The target is a TusA family sulfurtransferase from a Candidatus Rokubacteria bacterium: MPGADLKLDCVGLFCPMPVLKTREAMRRLEPGQILEMTSDDPASEADVRSWTTRTGNELMEIDRNGATFRFLIRKAR

The starting binder is an antibody Fv: VH: QVQLQQSGAELVKPGASVKLSCKASGYNSDVLLMYWVKQRPGQGLEWIGEINSHNDKTNFNEKFKSKATLTVDKSSSTAYMQLSSLTSEDSAVYYCTRPYPFAYWGQGTLVTVSA VL: DIQMTQSPASLSVSVGETVTITCRASENIGESLAWYQQKQGKSPQLLVYAASKLADGVPSRFSGSGSGTQYSLKINSLQSEDFGSYYCQHSYSITRTFGGGTKLEIK

The two are predicted to dock like this:
Amino acid sequence: MPGADLKLDCVGLFCPMPVLKTREAMRRLEPGQILEMTSDDPASEADVRSWTTRTGNELMEIDRNGATFRFLIRKAR
Amino acid sequence: QVQLQQSGAELVKPGASVKLSCKASGYNSDVLLMYWVKQRPGQGLEWIGEINSHNDKTNFNEKFKSKATLTVDKSSSTAYMQLSSLTSEDSAVYYCTRPYPFAYWGQGTLVTVSA
Amino acid sequence: DIQMTQSPASLSVSVGETVTITCRASENIGESLAWYQQKQGKSPQLLVYAASKLADGVPSRFSGSGSGTQYSLKINSLQSEDFGSYYCQHSYSITRTFGGGTKLEIK
Repeated sequence: MPGADLKLDCVGLFCPMPVLKTREAMRRLEPGQILEMTSDDPASEADVRSWTTRTGNELMEIDRNGATFRFLIRKAR
Repeated sequence: QVQLQQSGAELVKPGASVKLSCKASGYNSDVLLMYWVKQRPGQGLEWIGEINSHNDKTNFNEKFKSKATLTVDKSSSTAYMQLSSLTSEDSAVYYCTRPYPFAYWGQGTLVTVSA
Repeated sequence: DIQMTQSPASLSVSVGETVTITCRASENIGESLAWYQQKQGKSPQLLVYAASKLADGVPSRFSGSGSGTQYSLKINSLQSEDFGSYYCQHSYSITRTFGGGTKLEIK
């Protein structure tokens, strides 16, 4: 898969850490740039969907491979 | 592996409207943000706009804001683009694609506007 | 909007030659740039992303480079299957404009 502007590996972290680290990583991006975040916490899909809805950031794709999620999130303007 | 399957070619008269579809399918993948791109014969690529099925938000190239309407059917994972008030300038191949990086492209839909 | 100026518009070359195509952005795009190849009658295919990273399955004779406002795609030892059109595209903002394209033709 083509990469994003920033990659964040949250494998092994539990709620709320994947979303907290996602929020921190987003501060380093400009609007329109893309974060790839990976996680194996079962709560991550719901947490990321809720976080992107609340903040207005654009959830572009969710890929699921075994216990691991990959999220592509575009920073909103 | 995500695949984007587009509807078939259209032959339409000036002044009519056409609705094009793009169905996303993939094992264990949800493609939420979809771009639409125009290519006139022998010419380059133009970004038309995007729609996000997660929040139904759209963004458009200003050139196409009054020409194109983007919608999505979440239950079928199908994005739609309606082109209105067709003229010969609208004759083109239209692609759906996942935005940056553009790793997934539909096969394109040829629209021919002919009197 | 960020304007992408791509050059040359067309190029006639022979198999085995080395080709460089350039793309200039109207403002700094932070290496958020992709290169696509489009063969006649086909959909575009991704070659390079993030200015310099090769997409999966792309031969190593392709390479991308650049930063800021200036970017290049290089094709070493051109092969017959490389003829077609090439486009740059920025991904730095929501309005993701393409360069005007470069048609690569057999000499």

The site centers on a target strand running through E58 to R64, which pairs backbone to backbone with the antibody's CDR-H1. CDR-H2 reaches a helix carrying target R49, T52 and T53, while CDR-H3 and the light chain meet the target's N-terminal loop.

Residues are numbered sequentially along each chain. All structures and binding outcomes here are computed, and none is measured. Each mutant is built on the working design, meaning the best so far, and compared with it.

## Heavy-chain N52S and N55R, light-chain Y92F

This mutant is expected to be a weaker binder. In the working design, heavy-chain N52 hydrogen-bonds to target E58 and the L59 backbone, heavy-chain N55 has no steady partner, and light-chain Y92 rests against target E30. Serine may be too short to keep those bonds, but the mutant cannot be placed reliably, and any of the mutations could be responsible.

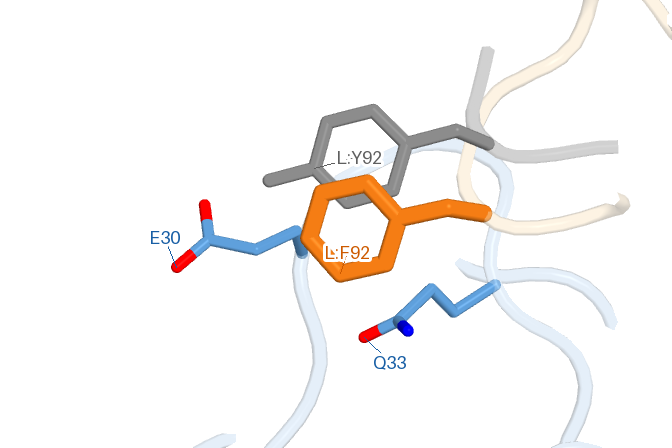
Light-chain Y92F near target E30 and Q33, with the old side chain gray, the new one orange and target residues blue. The close-ups each come from a single predicted structure, whose polar contacts are dashed; the description keeps to bonds found in a majority of the models.

## Heavy-chain P101N

Predicted binding is about the same, so proline stays. This CDR-H3 residue lies against target P2, which asparagine only grazes. Heavy-chain Y100 gains contact with target M60 while the light chain loses contacts with target E30 and G32, changes that may offset each other.

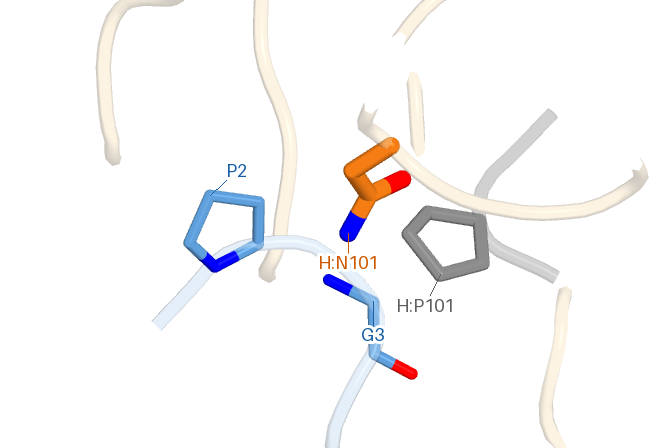
Heavy-chain P101N beside target P2 and G3.

## Heavy-chain H54Q

H54Q is predicted to stabilize the complex greatly, and it enters the working design. The CDR-H2 histidine hydrogen-bonds to target T52 and T53 and leans on R49 and L59. Glutamine bonds to R49 and T52 and still touches L59, while heavy-chain P101 gains contact with target I34. A flexible amide that both donates and accepts hydrogen bonds probably suits this polar helix better than a rigid ring.

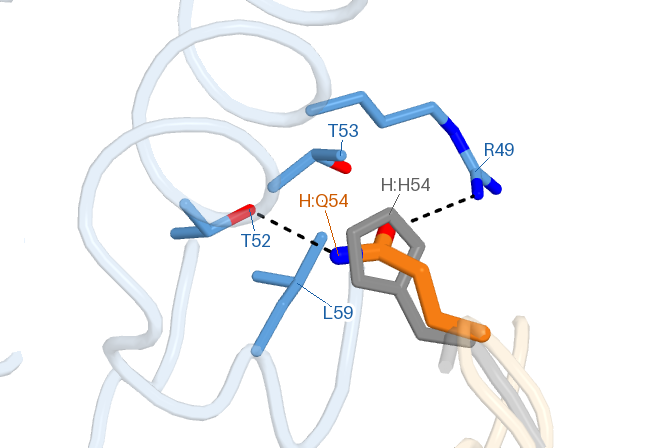
Heavy-chain H54Q with target R49, T52, T53 and L59.

## Heavy-chain D30Y, N55H and P101E

Together these mutations are expected to hurt badly, and they leave the binding geometry uncertain. Tyrosine removes the charge behind heavy-chain D30's salt bridges to target R49 and R64. Glutamate adds a charge where heavy-chain P101 meets the hydrophobic target residues I34 and L72. Either could be costly, and N55H cannot be judged separately.

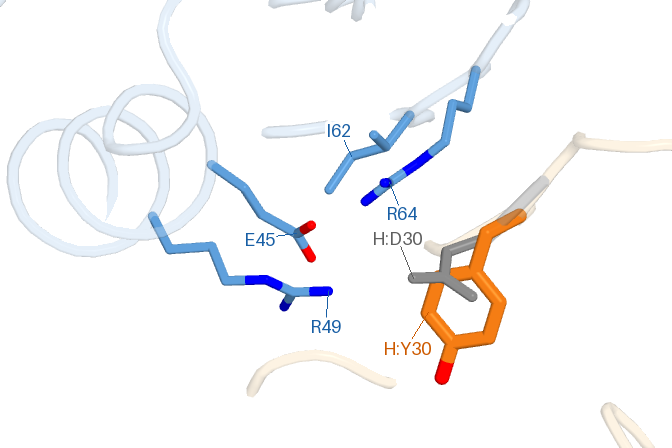
Heavy-chain D30Y with target E45, R49, I62 and R64.

## Heavy-chain D30S, light-chain Y92R and I94L

Predicted binding is weaker. Heavy-chain S30 keeps the backbone hydrogen bond to target I62 but gives up the salt bridges, a plausible cause. In CDR-L3, light-chain R92 still touches target E30 but no longer Q33, and light-chain L94 lies against target R74 as isoleucine does.

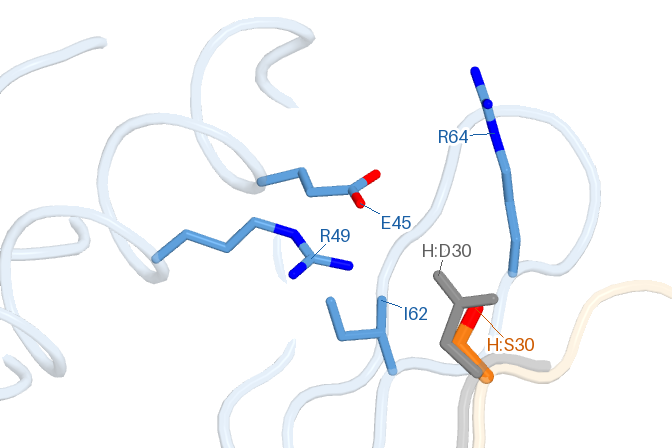
Heavy-chain D30S among target E45, R49, I62 and R64.

## Heavy-chain F102Y, light-chain Y49M and S93L

This mutant is expected to be a stronger binder and becomes the working design. Heavy-chain Y102 stays against target L72, trades M1 and P2 for G3 and R70, and hydrogen-bonds to E36, a natural partner for its new hydroxyl.

Light-chain M49 keeps contact with target P2 and G3 but loses a bond to the M1 backbone. Light-chain L93 settles against target P31, and heavy-chain Y104 gains a bond to target E61. The E36 bond is an appealing explanation, though no mutation can take sole credit.

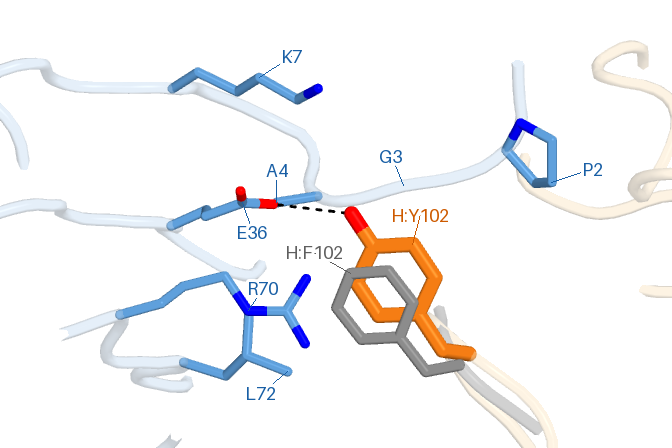
Heavy-chain F102Y with target P2, G3, A4, K7, E36, R70 and L72.

## Heavy-chain D30W

Tryptophan is predicted to destabilize the complex severely, and no dependable bound structure emerges. A bulky, neutral ring cannot replace aspartate's salt bridges to target R49 and R64, which suggests that this CDR-H1 position needs an acid.

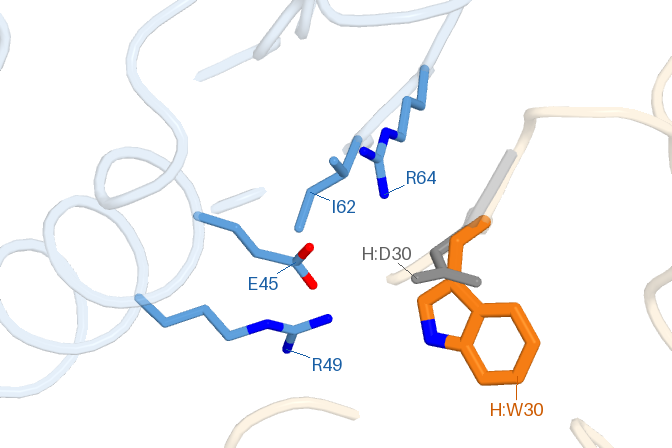
Heavy-chain D30W near target E45, R49, I62 and R64.

## Heavy-chain P101L

With leucine here, predicted binding is much weaker. Proline nestles against target G3, I34 and L72, whereas the mutant's placement is unresolved. Leucine may crowd this spot. Asparagine is tolerated in the starting design, so losing proline's rigidity is probably not the whole explanation.

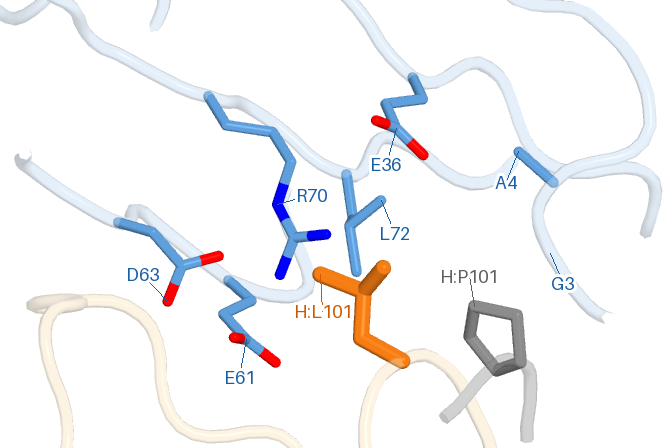
Heavy-chain P101L, overlaid on the working design's pose, with target G3, A4, E36, E61, D63, R70 and L72.

## Light-chain R96K

R96K is expected to hurt a great deal. Both side chains put a positive charge in CDR-L3 near target R74. Elsewhere, heavy-chain V31 and Y104 lose contact with target E61, while heavy-chain Q54 gains contacts on the helix. These mixed shifts do not explain so large a loss.

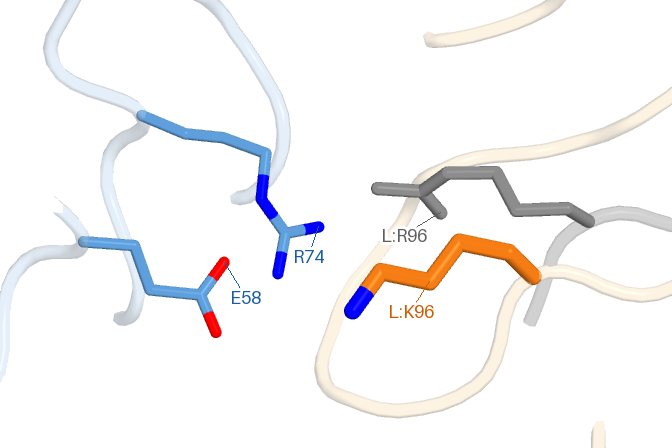
Light-chain R96K beside target E58 and R74.

## Heavy-chain D30E, N55S and A103E

The combination is expected to help, and all three mutations join the working design. Heavy-chain E30 preserves the salt bridges to target R49 and R64 and the backbone bond to I62, and remains near the like-charged E45. Heavy-chain positions 55 and 103 have no steady target contact before or after, but heavy-chain N52 regains its bond to target E58. Glutamate's longer reach may suit the arginines, though its contribution is not isolated.

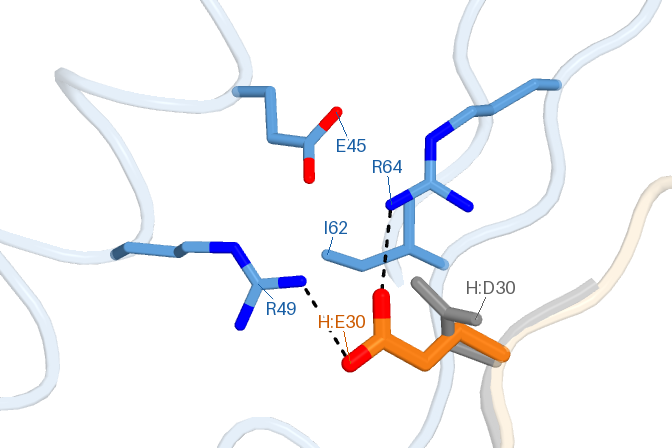
Heavy-chain D30E with target E45, R49, I62 and R64.

## Light-chain M49Y

Restoring this framework tyrosine leaves predicted binding essentially unchanged, and methionine is retained. Tyrosine touches target P2 but drops methionine's contact with G3, whose backbone now bonds to heavy-chain Y100. Either side chain appears to serve here.

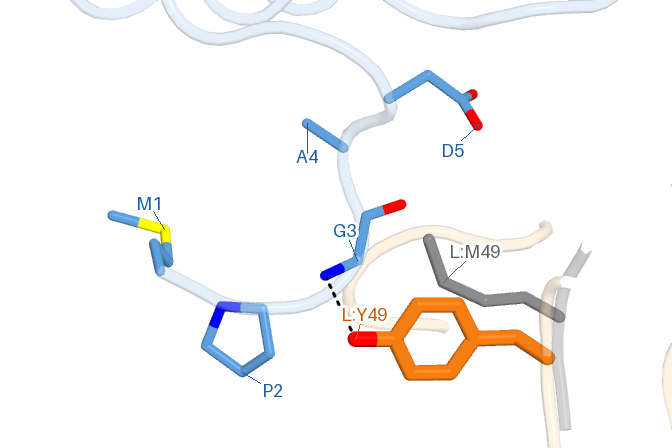
Light-chain M49Y along target M1 through D5.

## Heavy-chain V31Y

This mutant is expected to be a far weaker binder. Valine only brushes target M60 and E61, whereas tyrosine and its neighbor, heavy-chain L32, both press against E61. Added contact does not account for the result, but a large ring might strain CDR-H1 where it follows the target strand.

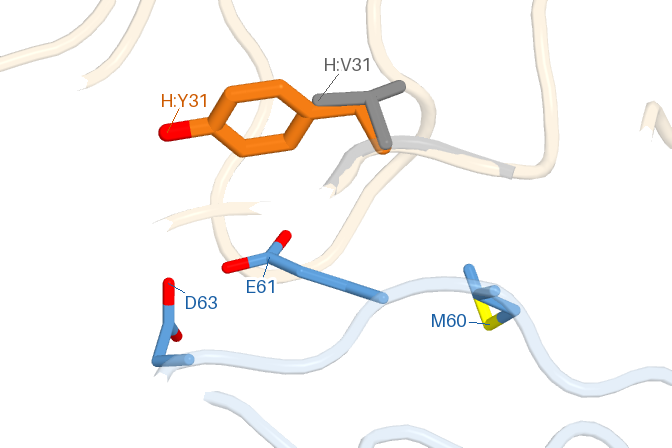
Heavy-chain V31Y near target M60, E61 and D63.

## Heavy-chain S29V and Y100A, light-chain T95V

These mutations are predicted to destabilize the complex. Heavy-chain V29 touches target E61 and D63 but lacks serine's hydrogen bond to D63. Heavy-chain A100 loses tyrosine's bond to target D5 and most of its contact with I34. Light-chain position 95 has no steady partner either way. Losing hydroxyls that face target acids probably contributes.

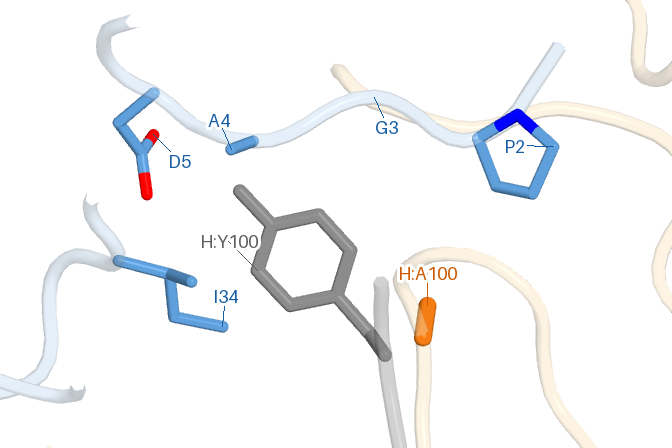
Heavy-chain Y100A with target P2 through D5 and I34.

## Heavy-chain Q54N and P101Y, light-chain S32A

Predicted binding is far weaker, and the mutant's contacts are too uncertain to read. Asparagine may fall short of heavy-chain Q54's bonds to target R49, T52 and T53, while tyrosine may overfill proline's space against target I34 and L72. Light-chain S32 has no steady contact to lose, though an indirect effect is possible.

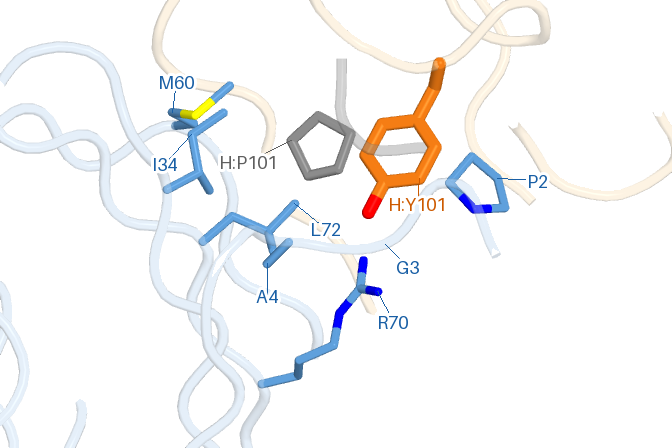
Heavy-chain P101Y, overlaid on the working design's pose, with target P2, G3, A4, I34, M60, R70 and L72.

## Heavy-chain L33I

L33I is expected to hurt severely. Isoleucine touches target E58 and M60 but loses leucine's backbone hydrogen bond to M60. Heavy-chain N52 also loses its bonds to target E58 and L59. Branching next to the backbone may distort the pairing with the strand.

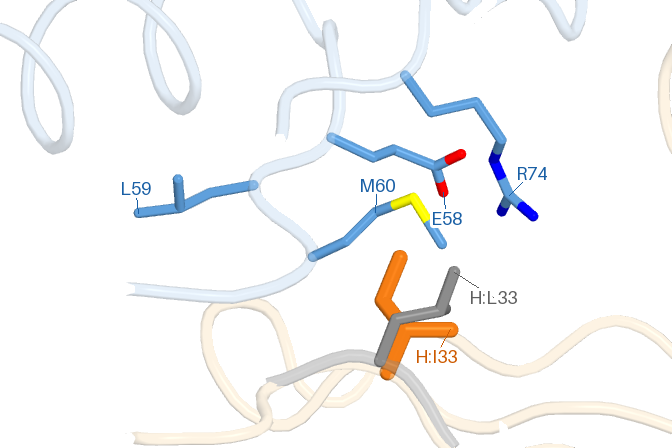
Heavy-chain L33I with target E58, L59, M60 and R74.

## Heavy-chain L33A

The alanine mutant is expected to be a weaker binder. It retains both the backbone bond and the packing with target M60, which may be why it loses less than isoleucine. Heavy-chain Y35 loses its bond to target R74, hinting that leucine's bulk helps position its neighbors.

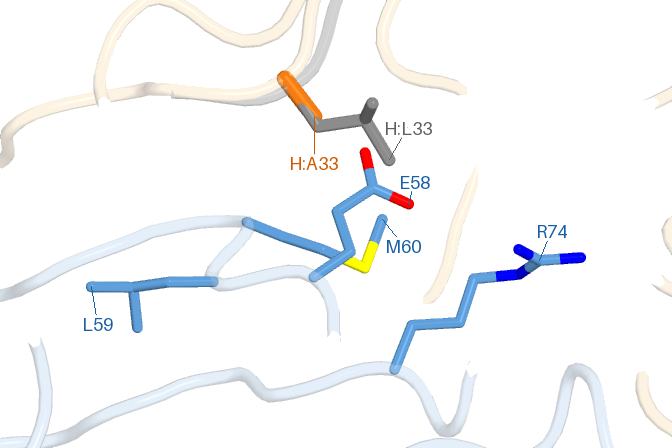
Heavy-chain L33A beside target E58, L59, M60 and R74.

## Heavy-chain E30M and Y104H, light-chain M49Q

This set is predicted to destabilize the complex sharply. Heavy-chain M30 holds the backbone bond to target I62 but cannot form salt bridges. Light-chain Q49 lets go of target P2 and G3, and heavy-chain H104 loses a faint contact with target E61. CDR-H3 also loses contacts with target G3, A4 and D5, so the damage may be spread across the interface.

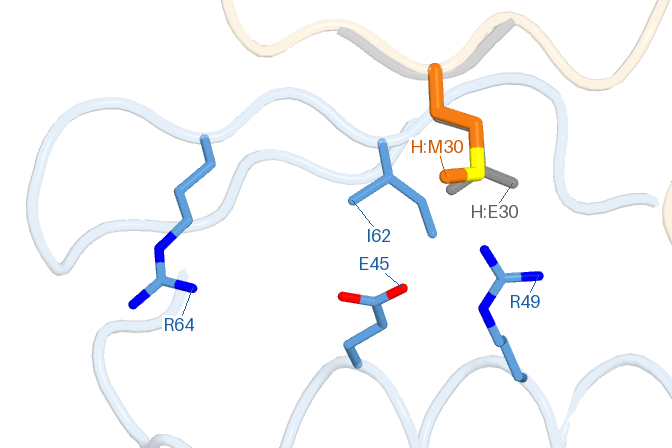
Heavy-chain E30M among target E45, R49, I62 and R64.

## What this target wants

The best design carries heavy-chain D30E, H54Q, N55S, F102Y and A103E with light-chain Y49M and S93L, and its predicted binding is far stronger than the starting design's.

Its sequence is: VH: QVQLQQSGAELVKPGASVKLSCKASGYNSEVLLMYWVKQRPGQGLEWIGEINSQSDKTNFNEKFKSKATLTVDKSSSTAYMQLSSLTSEDSAVYYCTRPYPYEYWGQGTLVTVSA VL: DIQMTQSPASLSVSVGETVTITCRASENIGESLAWYQQKQGKSPQLLVMAASKLADGVPSRFSGSGSGTQYSLKINSLQSEDFGSYYCQHSYLITRTFGGGTKLEIK

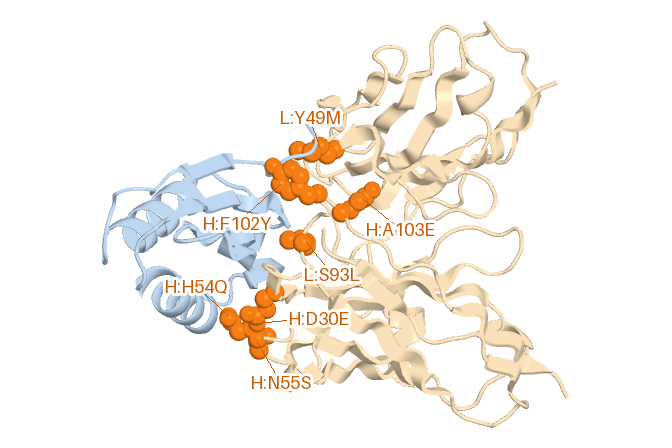
The final complex, with the target pale blue, the binder pale orange and side chains changed from the start as orange spheres.

The predictions favor a CDR-H1 that pairs with the backbone of target M60, I62 and R64, with valine at heavy-chain 31 and leucine at 33. They favor an acid at heavy-chain 30 for target R49 and R64, since every mutant lacking it fares worse. Glutamine at heavy-chain 54, bonding to the target helix, is the clearest single gain.

In CDR-H3, they favor a compact heavy-chain residue 101 against target I34 and L72, flanked by tyrosines that reach target D5 and E36, though the evidence for those tyrosines comes from combined mutations. Light-chain 49 accepts methionine or tyrosine, while light-chain 96 prefers arginine to lysine. They argue against a neutral residue at heavy-chain 30, added bulk at heavy-chain 31 or 101, and reshaping or shrinking heavy-chain L33.